Q: How does a binder grip a site where greasy leucine and phenylalanine side chains lie among charged ones, beside a loop at the end of the chain? The target is the DNA-binding transcriptional regulator Cro from Rhizobacter sp. OV335, and the binder is a nanobody.

Target sequence: MRAMNYADILDHFGTQVAAAQALKINQSNLSDWKGRGSIPPLRQLELEALTAGKLKAGSECDKFRVPGHQAA

Starting nanobody: QVQLVESGGGSVQAGGSLRLSCAASGNVSILQLMGWFRQGPGKEREGVASILKAVDATYYTDSVKGRFTISQDNAKNTIYLQMNSLKPEDTAMYFCAGIGDGLIPSGGGTPYAYWGRGTQVTVSS

Modelled complex:
Amino acid sequence: MRAMNYADILDHFGTQVAAAQALKINQSNLSDWKGRGSIPPLRQLELEALTAGKLKAGSECDKFRVPGHQAA
Amino acid sequence: QVQLVESGGGSVQAGGSLRLSCAASGNVSILQLMGWFRQGPGKEREGVASILKAVDATYYTDSVKGRFTISQDNAKNTIYLQMNSLKPEDTAMYFCAGIGDGLIPSGGGTPYAYWGRGTQVTVSS
């Protein structure tokens, strides 16, 4: 499954500054994500929550949510 | 480094309530996600609830939804677990845990990097 990418974030928020403000981070972090081609997993979860699921966290983020019957 | 210290455990009758606290100290700014895990006798450790601190988003395992509430007080660097309508099956050692993006091991492993020593909750029928 495809995690959200930089373009998806900009499409939702309009500008890099607006996205950075919503996350309360420096916009240079978003520039780093663009250069790397990936969004850090916990930032993906934050963006999913902020956007009420309009941006989707990738499946690699599932292990950071509370698993129902699996630990560690 | 970060230290996590749980408190508030104890013994209670079924139907009762307890409130757990987990105080974080040290370099707490690196923690993006905190949560509660539990391990009952002879069982694997399981996730109970977690909170994304920056956005106050919460997640719960199905067996505690509607009964347990995770919350935070960022001025005290503390998260809480309010446990209502307790059942004997909630009996476990409860652990506080935390992680941030810079702490995730490249080779995999447990998703949480910091762990408290745990606090015992015992619910009698």

A: It has to cover the nonpolar surface while leaving polar groups either a partner or access to water. All structures and binding effects here are computed with a model, not measured. Numbering runs sequentially along each chain rather than by an antibody scheme. Each variant is built on, and compared with, the best design so far, called the template.

Q: What does Leu33→Ala do in the binder's CDR1?

A: It is predicted to impair binding. Leu33 lies against the target's Leu42 and Phe64, whereas alanine reaches only Leu42. The binder's Ile99 picks up a contact with Leu42, but this apparently cannot replace the lost nonpolar packing.

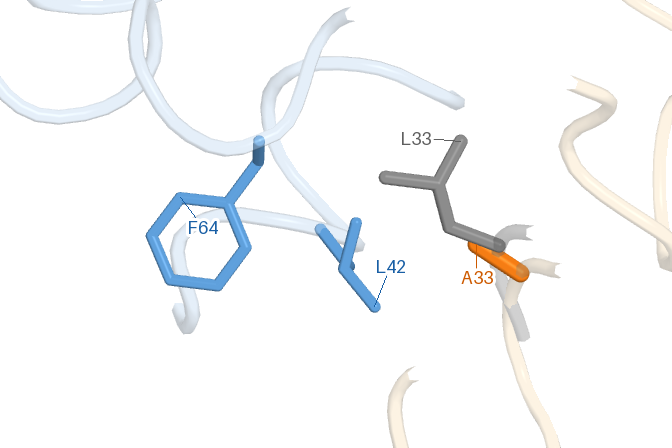
Leu33→Ala beside target Leu42 and Phe64, with the old side chain gray, the new one orange and target residues blue. The close-ups each come from a single predicted structure, whose polar contacts are dashed; only those that persist from model to model count as bonds in the text.

Q: And Gln32→Val/Leu33→Ile, both in CDR1?

A: Predicted affinity decreases. Both positions still meet the target's Leu42, and Ile33 keeps Phe64, but the binding pose moves. Side chains that branch close to the backbone may fit less well, though neither substitution can be blamed alone.

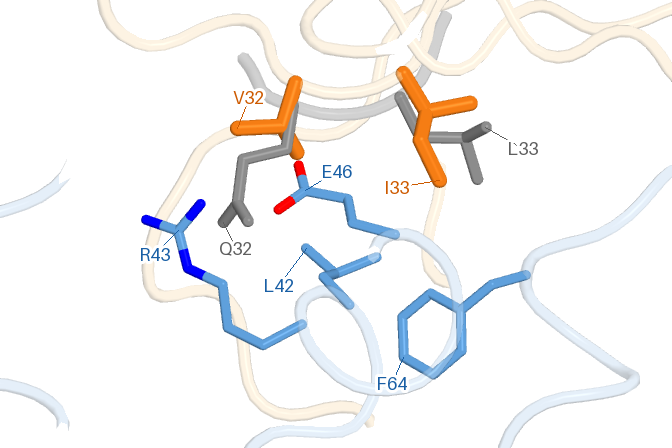
Gln32→Val/Leu33→Ile with target Leu42, Arg43, Glu46 and Phe64.

Q: What about Ile99→Thr in CDR3?

A: This is predicted to improve binding, and the variant becomes the template. Isoleucine rests on the target's Phe64, while the smaller, more polar threonine only grazes Leu42. These contacts do not explain the gain.

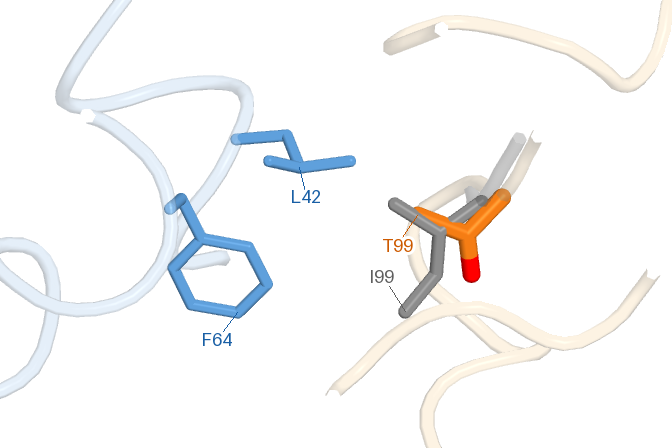
Ile99→Thr with target Leu42 and Phe64.

Q: How does Leu33→Phe/Tyr59→Pro, spanning CDR1 and CDR2, fare?

A: Predicted affinity decreases sharply. In the template, Leu33 meets the target's Leu42 and Phe64, and Tyr59 meets its Arg65. The variant has no reliable binding pose. A ring at 33 might crowd the site, or proline might distort the backbone, but the effects cannot be separated.

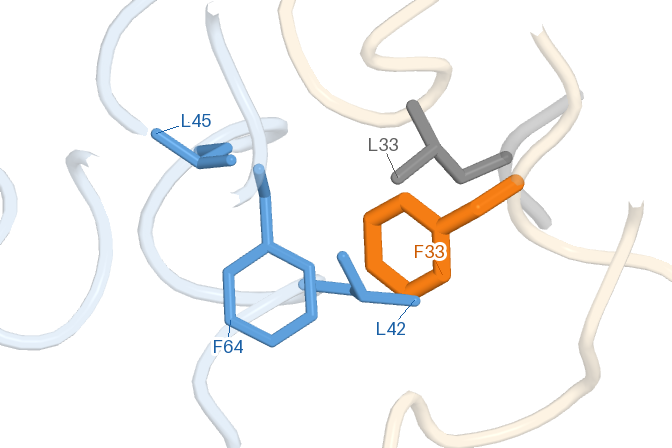
Leu33→Phe, overlaid on the template's pose, with target Leu42, Leu45 and Phe64.

Q: What happens with Leu33→Asp?

A: It is predicted to impair binding severely, and the nanobody cannot be placed with confidence. A likely reason is the cost of stripping water from a carboxylate where leucine faces the target's nonpolar Leu42 and Phe64.

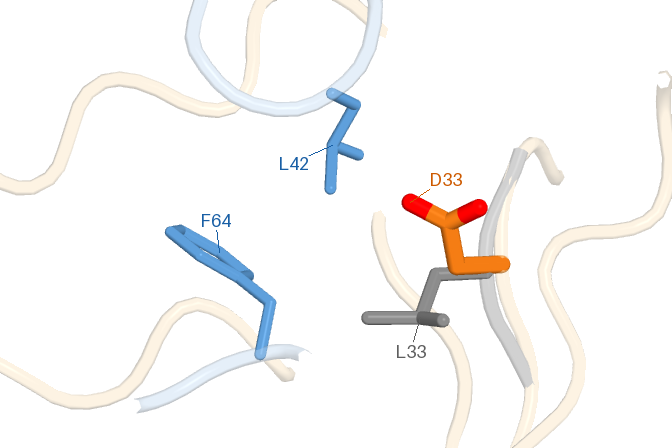
Leu33→Asp, overlaid on the template's pose, with target Leu42 and Phe64.

Q: And Tyr59→Gly/Pro111→Val, in CDR2 and CDR3?

A: Predicted affinity increases, so both substitutions join Thr99 in the template. Where tyrosine presses on the target's Arg65, glycine only brushes Arg65, Val66 and Pro67. Val111 keeps proline's contact with the target's Phe64, adds Lys63 and forms a backbone hydrogen bond to Gln70. The target's Glu46 also gains a hydrogen bond from binder Gln32 and packing from binder Ala54.

Removing the tyrosine ring may make room for the target's loop, while replacing proline frees a backbone NH and relaxes the chain. Either or both could account for the gain.

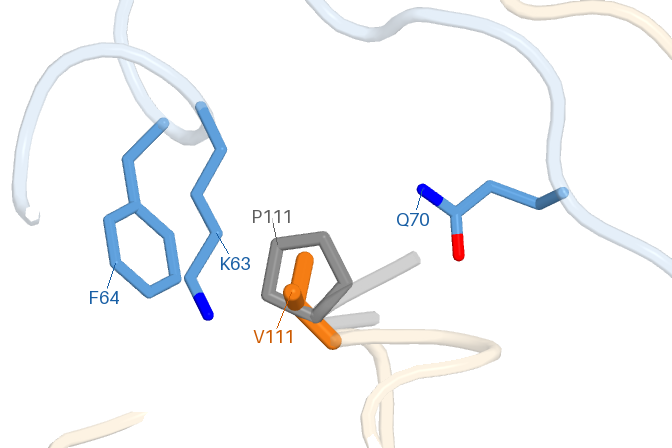
Pro111→Val with target Lys63, Phe64 and Gln70.

Q: What does Ala57→Val do in CDR2?

A: It is predicted to improve binding and is carried forward. Alanine has no consistent target contact, while valine just reaches the target's Ala49. A little extra nonpolar cover may help, though so light a contact is a tentative explanation.

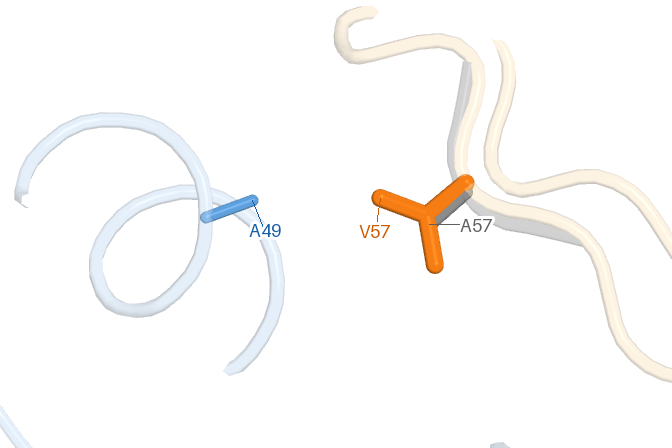
Ala57→Val with target Ala49.

Q: How about Ser50→Tyr/Tyr112→Glu, in CDR2 and CDR3?

A: A large decrease in affinity is predicted, with no dependable pose. Ser50 skims the target from Phe64 to Pro67, so tyrosine may be too bulky there. Tyr112 makes no lasting target contact, but replacing it with a charge could unsettle CDR3. Neither effect is isolated.

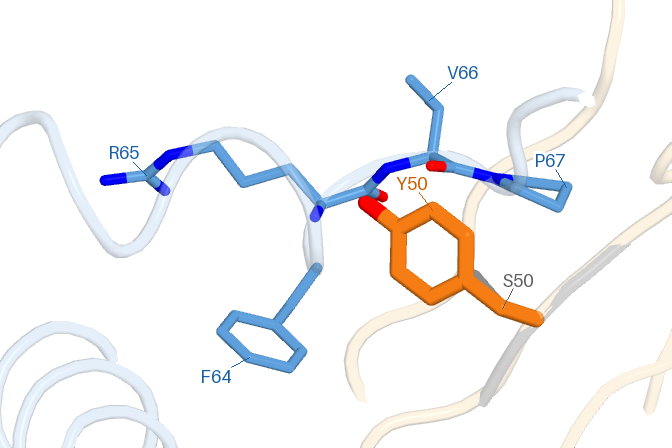
Ser50→Tyr, overlaid on the template's pose, with target Phe64, Arg65, Val66 and Pro67.

Q: What follows from Gln32→Met/Leu52→Asn, in CDR1 and CDR2?

A: The pair is predicted to impair binding greatly, leaving the pose uncertain. Gln32 lies on the target's Leu42 and donates a hydrogen bond to Glu46, which methionine's side chain cannot do. Leu52 covers the target's Leu45 and Glu46, a job for which short, polar asparagine seems poorly suited. Either loss could matter.

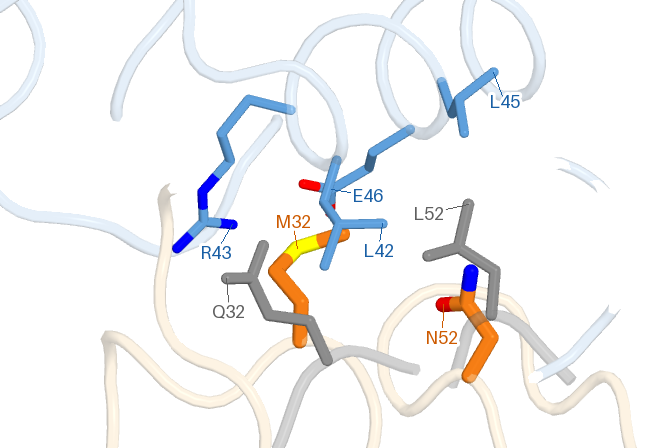
Gln32→Met/Leu52→Asn with target Leu42, Arg43, Leu45 and Glu46.

Q: And Ile104→Leu in CDR3?

A: Predicted affinity is essentially unchanged, so the template keeps isoleucine. Leucine retains the contact with the target's Phe64 and adds Pro41, while binder Val111 loses target Lys63. The two isomers seem to serve about equally well.

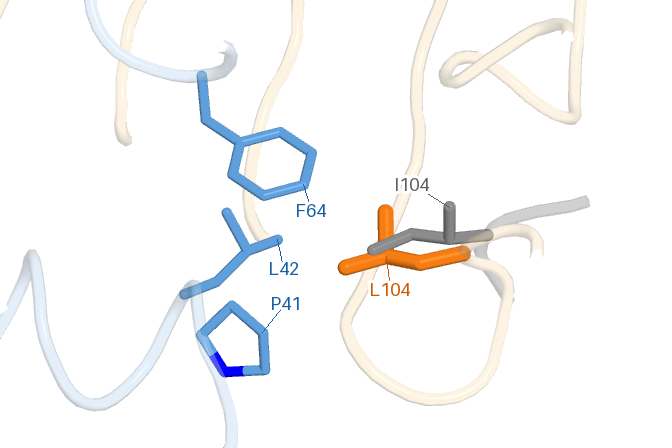
Ile104→Leu with target Pro41, Leu42 and Phe64.

Q: What about Leu33→Thr?

A: Predicted affinity decreases steeply, and no trustworthy pose emerges. Threonine is shorter than leucine, branches earlier and carries a hydroxyl, so it probably bridges the target's Leu42 and Phe64 poorly.

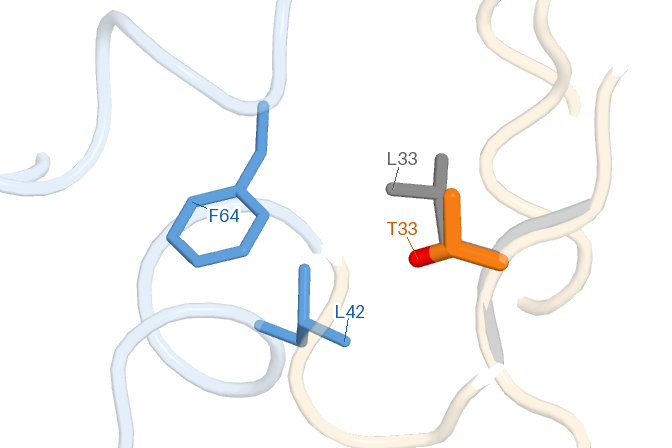
Leu33→Thr, overlaid on the template's pose, with target Leu42 and Phe64.

Q: What does Thr99→Ile, restoring the starting residue, do?

A: It leaves predicted binding about the same, and Thr99 stays. Either residue now only grazes the target's Leu42, and with isoleucine, binder Val111 loses target Lys63. Threonine's earlier advantage therefore appears to depend on the surrounding design.

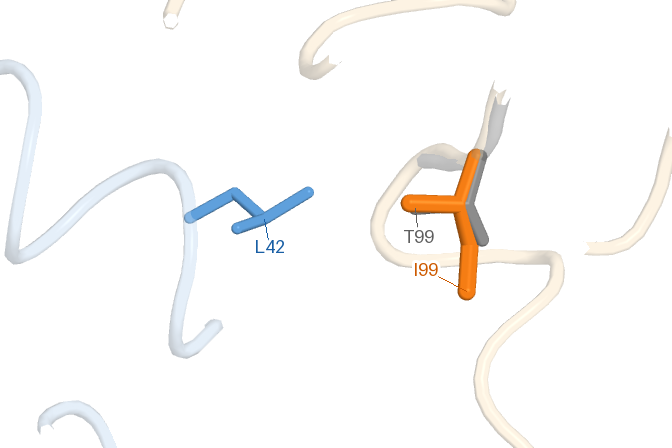
Thr99→Ile with target Leu42.

Q: How does Gly59→Leu fare in CDR2?

A: It is predicted to impair binding strongly. Leucine leans on the target's Arg65, as tyrosine does, and gives up glycine's light contacts with Val66 and Pro67. A new contact between binder Asp101 and target Pro41 does not make up the difference. Bulk at 59 may keep the target's loop from settling against the nanobody.

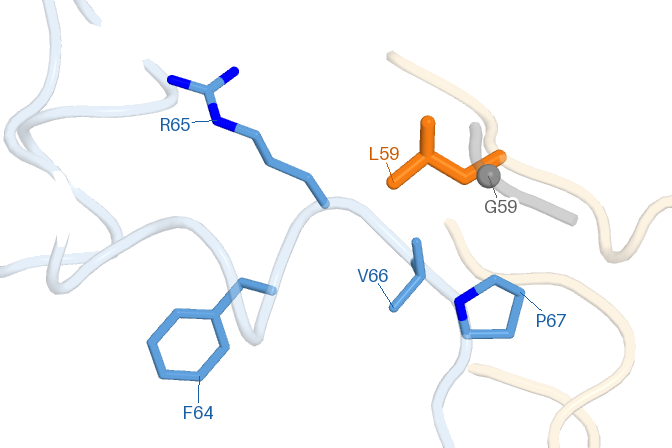
Gly59→Leu with target Phe64, Arg65, Val66 and Pro67.

Q: And Leu33→Tyr/Thr99→Met?

A: Predicted affinity decreases greatly. Tyr33 still meets the target's Leu42 and Phe64, and Met99 trades a light touch on Leu42 for packing against Phe64, but the nanobody shifts. Its Val111 gains target Pro41 and Leu42, while its Ala54 and Val55 lose Glu46 and its Ile104 loses Phe64. One or both larger side chains may win their contacts by displacing others.

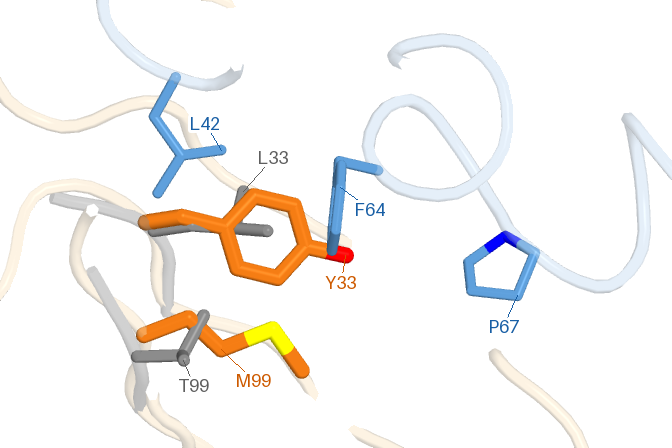
Leu33→Tyr/Thr99→Met with target Leu42, Phe64 and Pro67.

Q: What happens with Gly100→Glu in CDR3?

A: This is predicted to impair binding. Both residues only skim the target's Leu42, and the binder's framework Arg45 gains packing against target Gln70. The contacts do not account for the decline, which might reflect lost backbone freedom or a charge near nonpolar surface.

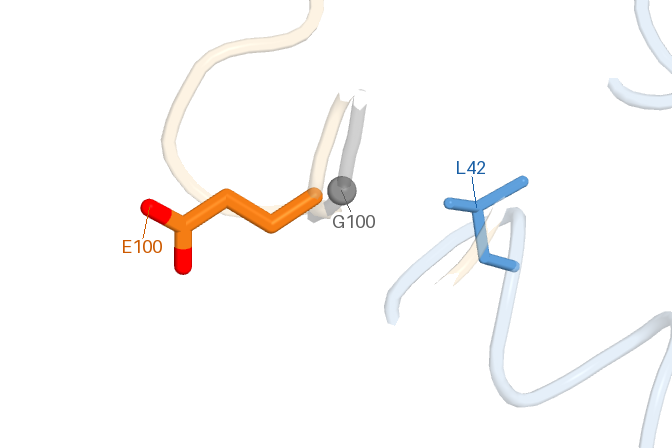
Gly100→Glu with target Leu42.

Q: What about Thr110→Asn in CDR3?

A: Predicted affinity holds about level, and the template keeps threonine. Its hydrogen bond to the target's Gln70 gives way to a faint contact with asparagine, suggesting that this bond contributes little.

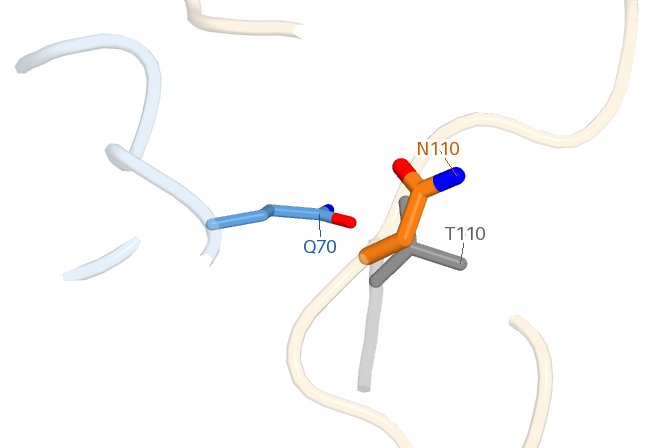
Thr110→Asn with target Gln70.

Q: Which design comes out best overall?

A: The one carrying Ala57→Val/Tyr59→Gly/Ile99→Thr/Pro111→Val. Its predicted binding is far better than the starting design's, and its interface is modelled with confidence.

Final nanobody: QVQLVESGGGSVQAGGSLRLSCAASGNVSILQLMGWFRQGPGKEREGVASILKAVDVTGYTDSVKGRFTISQDNAKNTIYLQMNSLKPEDTAMYFCAGTGDGLIPSGGGTVYAYWGRGTQVTVSS

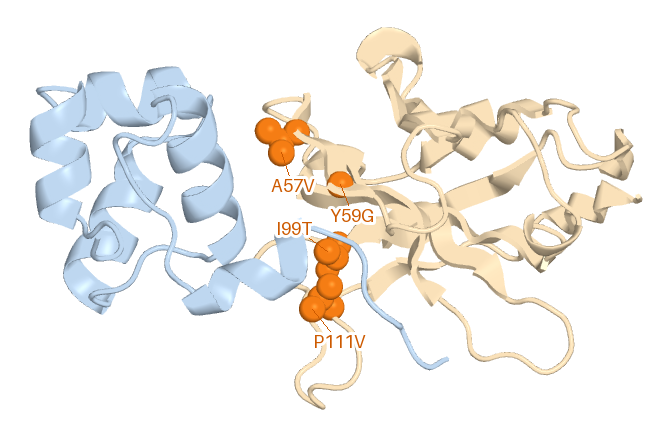
The whole final complex, with the target pale blue, the binder pale orange and side chains that differ from the start as orange spheres.

Q: So what does this target want from a binder?

A: The predictions favor closely fitted aliphatic side chains over the target's Leu42 and Phe64. Binder Leu33 spans both, and every variant replacing it fares worse, although isoleucine and the aromatics appear only in pairs of substitutions. Val111 and either isoleucine or leucine at 104 add cover on Phe64. In CDR2, Leu52, Ala54 and Val55 lie along the target helix from Leu45 to Leu50, with valine favored over alanine at 57.

Polar contacts surround this core in the model. Binder Gln32 bonds to target Glu46, and Asp101 to the backbone of Leu42 and Arg43, though neither is tested alone. The target's loop meets the framework, with backbone hydrogen bonds from binder Gly47 to Gly68 and binder Arg45 to His69, while binder Phe37 and Trp115 rest against Gln70.

The predictions also favor glycine at binder position 59, and possibly a small residue at 50, while tolerating threonine or isoleucine at 99 and threonine or asparagine at 110. They argue against a shortened, polar or charged residue at 33, bulk at 59 and glutamate at 100.